Nanobody mutations at the surface of Drosophila barrier-to-autointegration factor

The target is barrier-to-autointegration factor, a small DNA-binding protein, from Drosophila melanogaster. The site combines helical surface with nearby loops and the chain's C-terminal end.

Target sequence: MSGTSQKHRNFVAEPMGNKSVTELAGIGETLGGRLKDAGFDMAYTVLGQYLVLKKDEELFKDWMKEVCHASSKQASDCYNCLNDWCEEFL

Starting nanobody: QVQLVESGGALVQPGGSLRLSCAASGFTGIILSSRWYRQAPGKEREWVAGIIEIIDDISYEDSVKGRFTISRDDARNTVYLQMNSLKPEDTAVYYCAKTEFTEEGSVEEYWGQGTQVTVSS

Computed backbone of the complex, before any changes:
Amino acid sequence: MSGTSQKHRNFVAEPMGNKSVTELAGIGETLGGRLKDAGFDMAYTVLGQYLVLKKDEELFKDWMKEVCHASSKQASDCYNCLNDWCEEFL
Amino acid sequence: QVQLVESGGALVQPGGSLRLSCAASGFTGIILSSRWYRQAPGKEREWVAGIIEIIDDISYEDSVKGRFTISRDDARNTVYLQMNSLKPEDTAVYYCAKTEFTEEGSVEEYWGQGTQVTVSS
């Protein structure tokens, strides 16, 4: 199966600092705009939601679909990016 | 200035026990996680145990489950690794790491300098 994207690898290579939500894999300008409109403008705000949902993959993906109309692939890419980041830094 | 200082490493016989400490100072934000790693001579550093502190999620690497216990003392700003039934393959420098959500609104990682554990047969 295909591996991770460069965006994914860049994100998980270091602590997220104060990076924009659009630096997460699966989140481009369109989804990022919707997330920002909903109050999730920083990568760490999306990490916060991931932790509130206790790292549950299906709940997180469902939230992404509801909050920003993510496709299944976009939601999966974002979840996997956060999950890998958390395995390294959390 | 954030500081993490490990202590408690020593030379012990197989089957012995040690308690490592990771004393923290200088944090002004929220600690998201605390983790223990180890690095044996000639090997890559490996994760041993961790707490995601804000949700109390504790996990262990398979080879230490049942032998090692991570815990914390918030009053002392210290995280512990209780190591029982020590084996020669546990010989390594042990490091603690913490991830903080800083007061300035950033997510940052910090490392200690390590403490040597030697289990001699």
């Amino acid at each position: 199966m295909s591996g991770t994207s460069q965006k994914h690898r860049n994100f998980v290579a270091e602590p997220m600092g104060n990076k924009s939500v659009t630096e997460l894999a699966g989140i481009g300008e369109t989804l990022g705009g919707r997330l920002k409109d909903a109050g999730f403008d920083m990568a760490y705000t999306v990490l916060g939601q991931y932790l509130v949902l206790k790292k549950d993959e299906e709940l997180f993906k469902d939230w992404m679909k509801e909050v920003c109309h993510a496709s299944s692939k976009q939601a999966s890419d974002c979840y996997n990016c956060l999950n890998d980041w958390c395995e390294e830094f959390l | 200035q954030v500081q993490l200082v490990e202590s408690g490493g020593a030379l012990v016989q197989p089957g012995g026990s040690l308690r490592l400490s990771c004393a923290a100072s200088g944090f002004t934000g929220i600690i998201l996680s605390s983790r223990w790693y180890r690095q044996a001579p000639g090997k890559e550093r490996e994760w041993v145990a961790g707490i995601i502190e804000i949700i109390d999620d504790i996990s262990y690497e398979d080879s230490v489950k049942g032998r090692f216990t991570i815990s914390r003392d918030d009053a002392r700003n210290t995280v512990y690794l209780q190591m029982n039934s020590l084996k020669p393959e546990d010989t390594a420098v042990y490091y603690c790491a913490k991830t903080e959500f800083t007061e300035e609104g950033s997510v940052e990682e910090y490392w200690g300098q390590g403490t040597q554990v030697t289990v001699s047969s």

Nothing here is measured in a laboratory: structures and binding outcomes alike are computed. Residues are numbered sequentially along each chain, not by an antibody scheme.

At the start, the nanobody's CDR1 meets target E88, F89 and L90, CDR2 reaches target L51, K55 and L90, and CDR3 covers target M16, G17, Y44 and W85 as well as the C-terminal end. Each variant is built from and compared with the template, the best design so far. All mutations are in the binder.

1. Is D57E, in CDR2, harmful or helpful to the modelled complex? Prediction: Helpful. Both acids form a salt bridge with target K55, although binder I52 loses its contact with that lysine. Glutamate's extra methylene may let the charges meet more comfortably. This variant becomes the template.

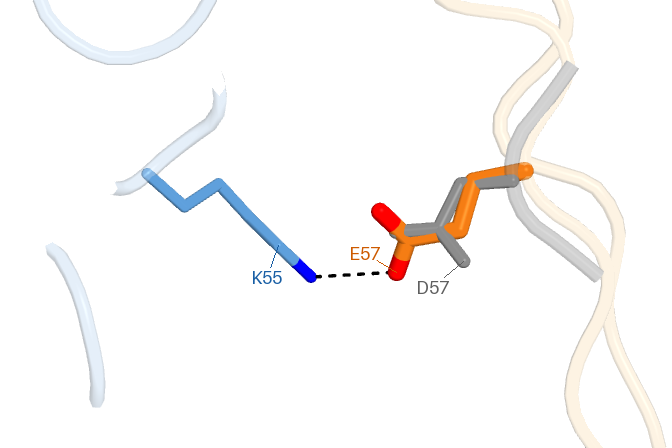
D57E beside target K55, with the old side chain gray, the new one orange and the target's residues blue. In every panel, a dashed line is a polar contact in that particular model; the text goes by what most predictions agree on, which may be fewer bonds.

2. Could R35Y in CDR1, with S106T and V107W in CDR3, boost predicted affinity? Prediction: No, it likely falls sharply. In the template, R35 hydrogen-bonds to the backbone of target E88 and F89, S106 rests on target G17, and V107 nestles against target M16, Y44 and W85. The variant cannot be placed reliably. Crowding is plausible, but no single mutation can be blamed.

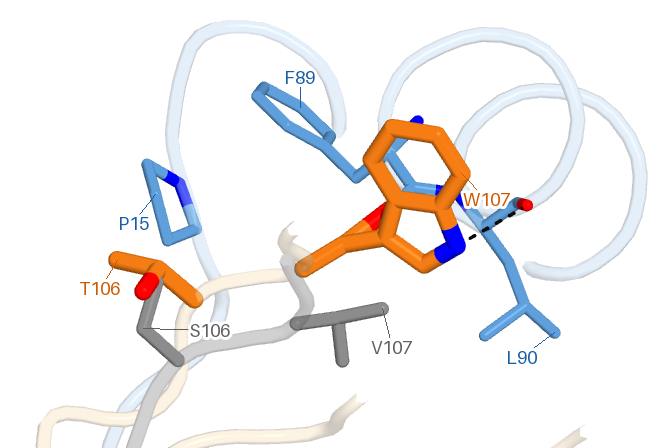
V107W and S106T with target P15, F89 and L90, the old binder overlaid on the new pose.

3. Is the CDR3 variant E109Q expected to lose or gain affinity? Prediction: It gains affinity. Either side chain lies against target F89, and removing the charge may ease repulsion from nearby target E88. Binder R35 trades its contacts with target F89 for hydrogen bonds to the backbone of target C86 and E87. E109Q joins the template.

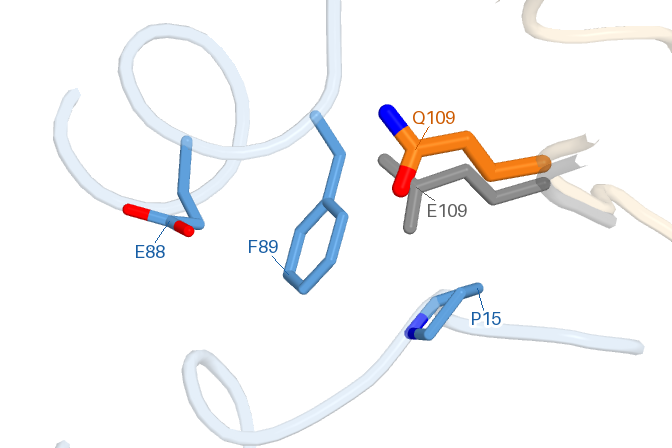
E109Q with target P15, E88 and F89.

4. With E57Y, is modelled binding tightened or loosened? Prediction: Greatly loosened, by the look of it. The glutamate pairs with target K55, whereas the tyrosine variant has no dependable placement. A bulky, neutral ring cannot make that salt bridge, which probably contributes.

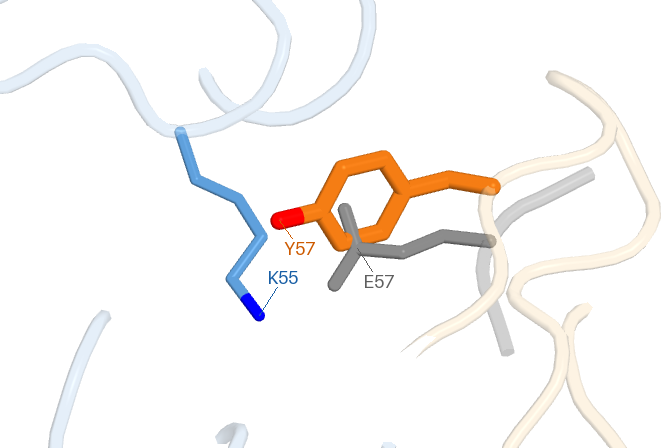
E57Y with target K55.

5. Tighter or looser predicted binding after F101L, V107I and Q109D, all in CDR3? Prediction: Much looser. L101 still meets target Y44, and I107 keeps valine's partners, but residue 109 shifts from target F89 to P15. Binder R35 gives up its hydrogen bonds to target C86, E87 and E88 for one to F89. This variant alone cannot apportion the damage.

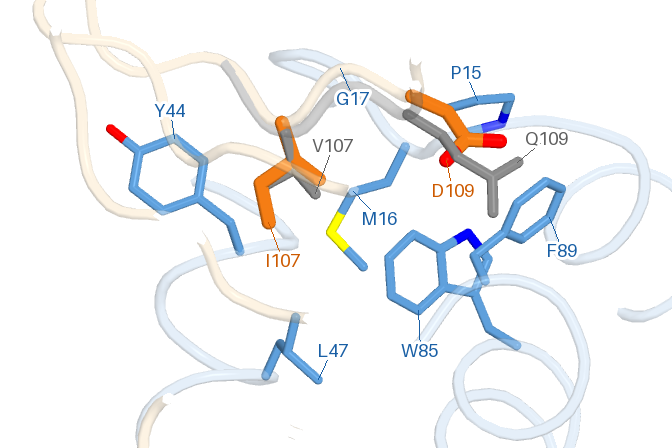
V107I and Q109D with target P15, M16, G17, Y44, W85 and F89.

6. Is Q109D alone harmful or helpful to the modelled complex? Prediction: Very harmful. Aspartate keeps the contact with target F89 and adds P15, but binder R35 loses its bonds to target C86 and E87. A short, charged side chain seems ill suited to this greasy patch bordered by acids, and could suffice to explain the previous result.

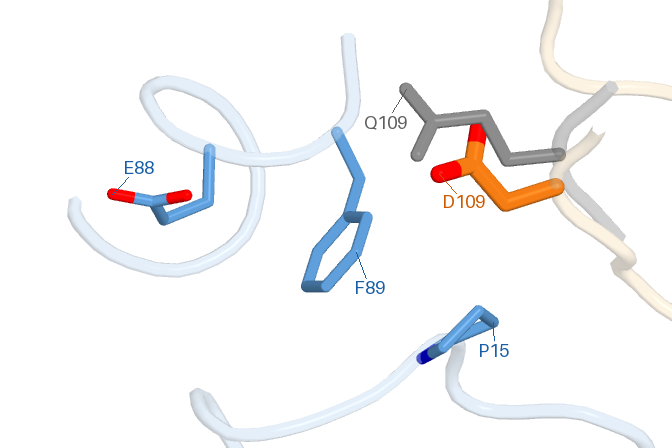
Q109D with target P15, E88 and F89.

7. Could S106P, in CDR3, boost predicted binding? Prediction: No, it likely weakens it greatly. Serine sits against target G17, while proline yields no trustworthy arrangement of the complex. Its rigid ring may distort the loop where neighboring binder V107 makes a backbone hydrogen bond with that glycine.

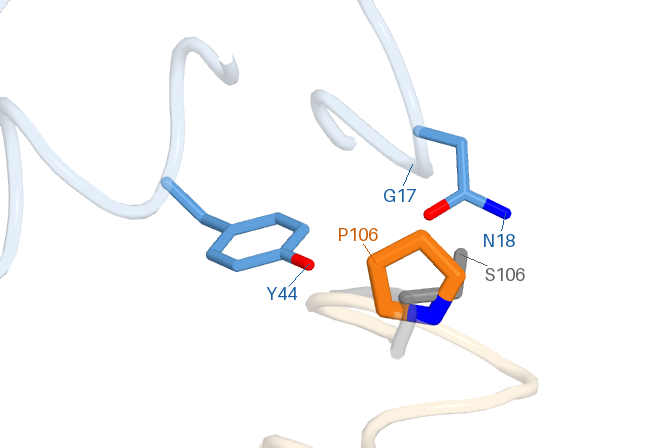
S106P with target G17, N18 and Y44.

8. Does the CDR3 variant E108S lose or gain computed affinity? Prediction: It loses a great deal. Glutamate only grazes target P15 and G17, and serine grazes just P15. Such faint contacts do not explain so large a drop.

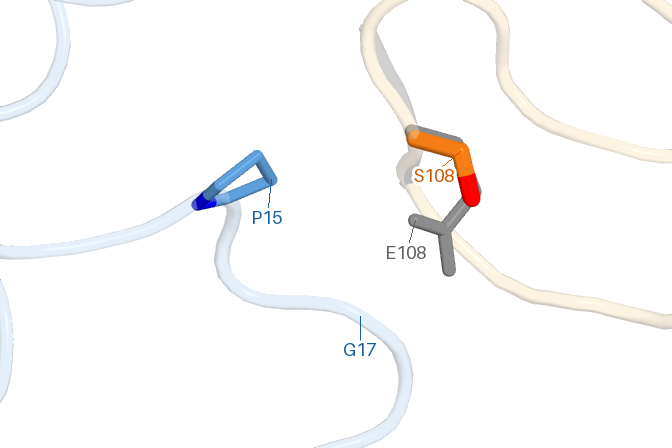
E108S with target P15 and G17.

9. With V107L, is predicted binding tightened or loosened? Prediction: Loosened, apparently by a lot. Leucine retains target M16 and Y44 and the backbone bond with G17, but loses W85. Moving the branch point outward probably spoils the fit, even though the side chain stays hydrophobic.

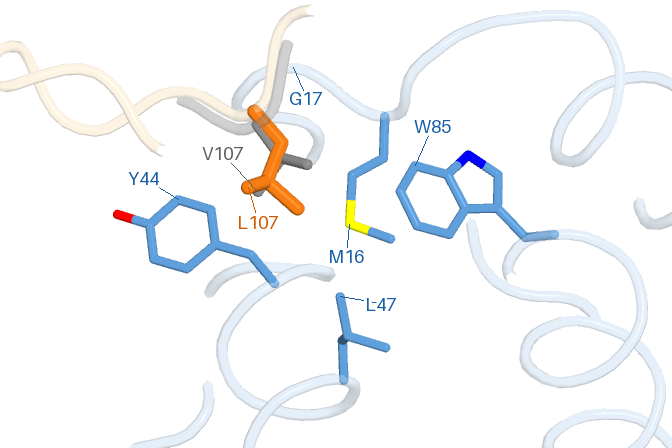
V107L with target M16, G17, Y44, L47 and W85.

10. Tighter or looser modelled binding after E57D? Prediction: Looser. The salt bridge with target K55 survives, but binder R35 loses its hydrogen bond to target C86. As in the first variant, the longer acid seems to offer the better reach.

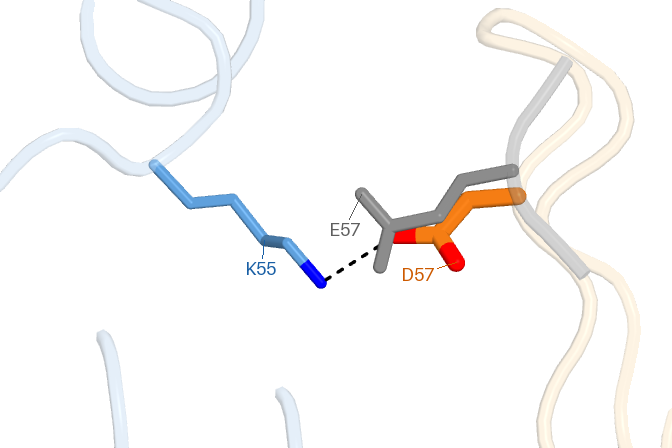
E57D with target K55.

11. Is R35T, in CDR1, expected to harm or help the complex? Prediction: It harms it severely. Arginine bonds to the backbone of target C86, E87 and E88, while threonine bonds only to that of L90. A new salt bridge from binder framework R45 to target E88 does not compensate. Arginine's length and charge probably suit the exposed carbonyls at this helix end.

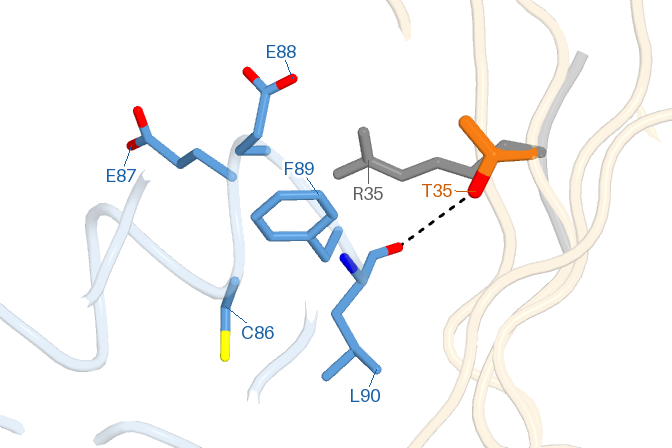
R35T with target C86, E87, E88, F89 and L90.

12. Could E57Q raise computed affinity? Prediction: No, it likely lowers it steeply. The salt bridge with target K55 becomes an ordinary hydrogen bond. Because glutamine is nearly the same size as glutamate, the comparison points to negative charge as the important property here.

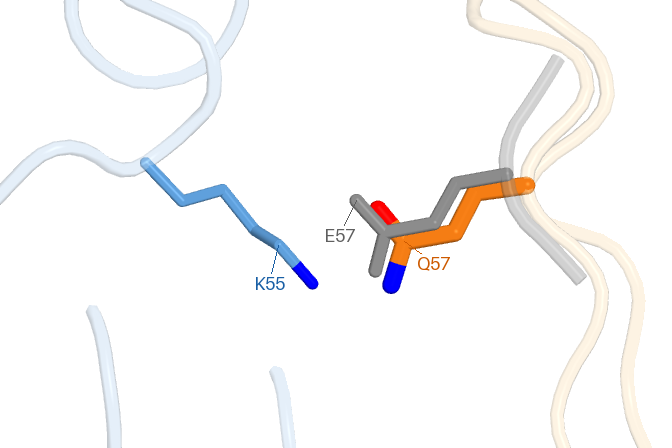
E57Q with target K55.

13. Does combining E57D with the CDR3 mutations G105K and Q109E lose or gain predicted affinity? Prediction: It loses slightly. Residues 57 and 109 keep their partners, target K55 and F89, while K105 leans on target Y44, which glycine hardly reaches. Two helpful mutations are undone at little cost, so the lysine may compensate, but it is not tested alone against the template.

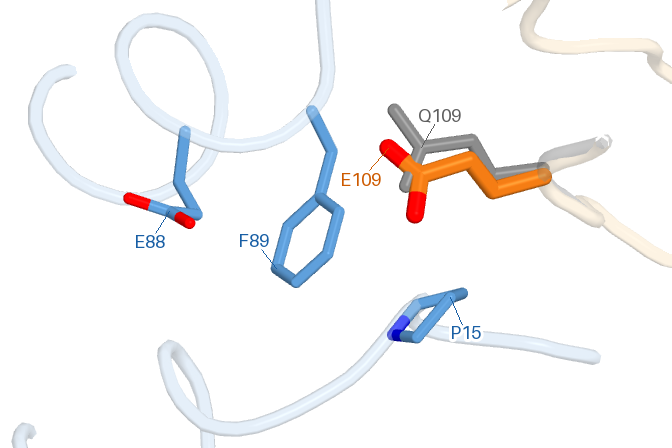
Q109E with target P15, E88 and F89.

14. With R35N, is computed binding tightened or loosened? Prediction: Loosened, it seems. The nanobody docks differently, and asparagine merely brushes target N18 and Y44 in place of arginine's bonds to target C86, E87 and E88. Like threonine, it is presumably too short to hold the helix end.

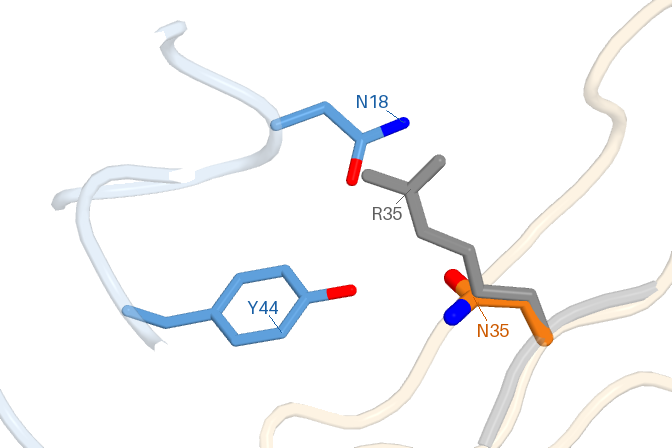
R35N with target N18 and Y44, the old binder overlaid on the new pose.

15. Tighter or looser predicted binding after S33G in CDR1, plus V107I and E108Y? Prediction: Far looser. Glycine gives up serine's hydrogen bond and packing with target L90. I107 keeps valine's contacts, Y108 only skims target P15, and binder S106 comes away from target G17. The earlier sensitivity of position 108 makes E108Y a suspect, though the effects are not separated.

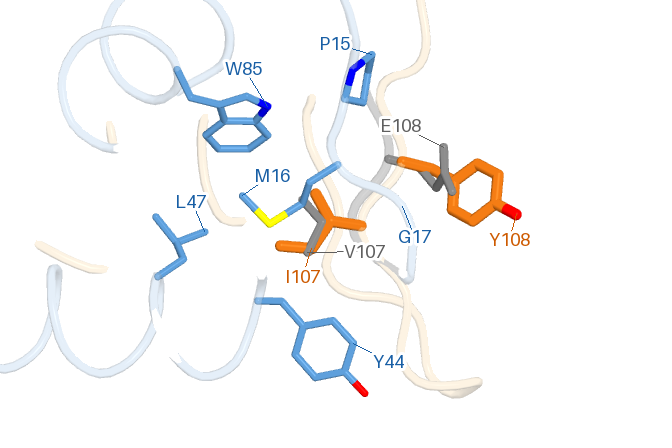
V107I and E108Y with target P15, M16, G17, Y44 and W85.

16. Are S33G and the CDR2 mutations I54V and E57D together harmful or helpful to the modelled complex? Prediction: Slightly helpful. G33 again loses the bond to target L90, residue 54 remains marginal at target L51, and D57 keeps the bridge to target K55. Binder I55 now settles against target K54 and K55, which may offset the losses, though no one mutation can be credited. All three enter the template.

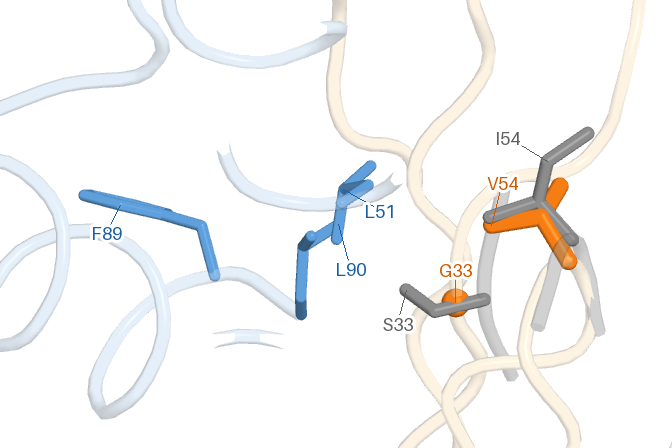
S33G and I54V with target L51, F89 and L90.

17. Could V107I alone boost expected affinity? Prediction: No, it likely reduces it. Isoleucine preserves the packing with target M16, Y44 and W85 and the backbone bond with G17, so these contacts do not explain the loss. The extra carbon may simply be more than the space comfortably holds.

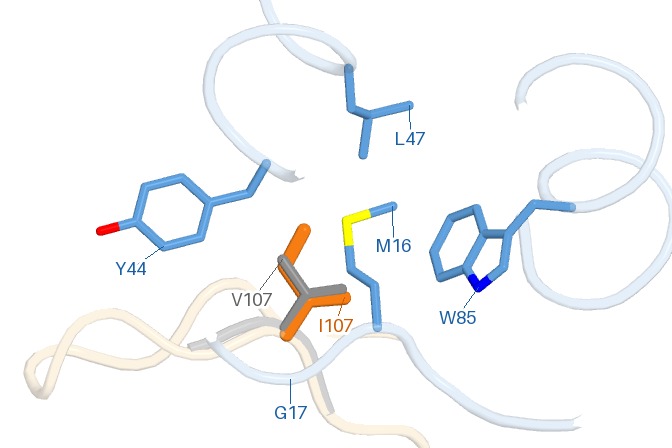
V107I with target M16, G17, Y44, L47 and W85.

The best design overall is variant 16, which is predicted to bind far better than the starting nanobody, with a confidently modelled interface. It carries S33G, I54V and E109Q, and position 57 is back to aspartate.

Final nanobody: QVQLVESGGALVQPGGSLRLSCAASGFTGIILGSRWYRQAPGKEREWVAGIIEVIDDISYEDSVKGRFTISRDDARNTVYLQMNSLKPEDTAVYYCAKTEFTEEGSVEQYWGQGTQVTVSS

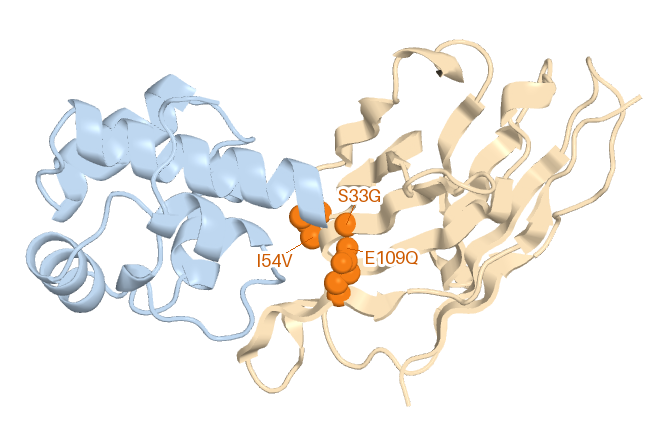
The final complex, with the target pale blue, the binder pale orange and side chains that differ from the start as orange spheres.

Against this target, the predictions favor three anchors. Arginine at binder position 35 engages the backbone at the end of the target's last helix. An acid at 57 pairs with target K55, glutamate being preferred in isolation although aspartate serves in the best design. Valine at 107 fits against target M16, Y44 and W85 while its backbone bonds to G17.

Around these, the predictions favor neutral glutamine at binder position 109 beside target F89 and, for unclear reasons, glutamate at 108. The best model also has hydrophobic packing from binder L32 and I52 on target L90, binder I55 on target L51, K54 and K55, and binder F101 on target Y44. The predictions argue against short side chains at binder position 35, neutral ones at 57, proline at 106, larger ones at 107 and acids, especially aspartate, at 109.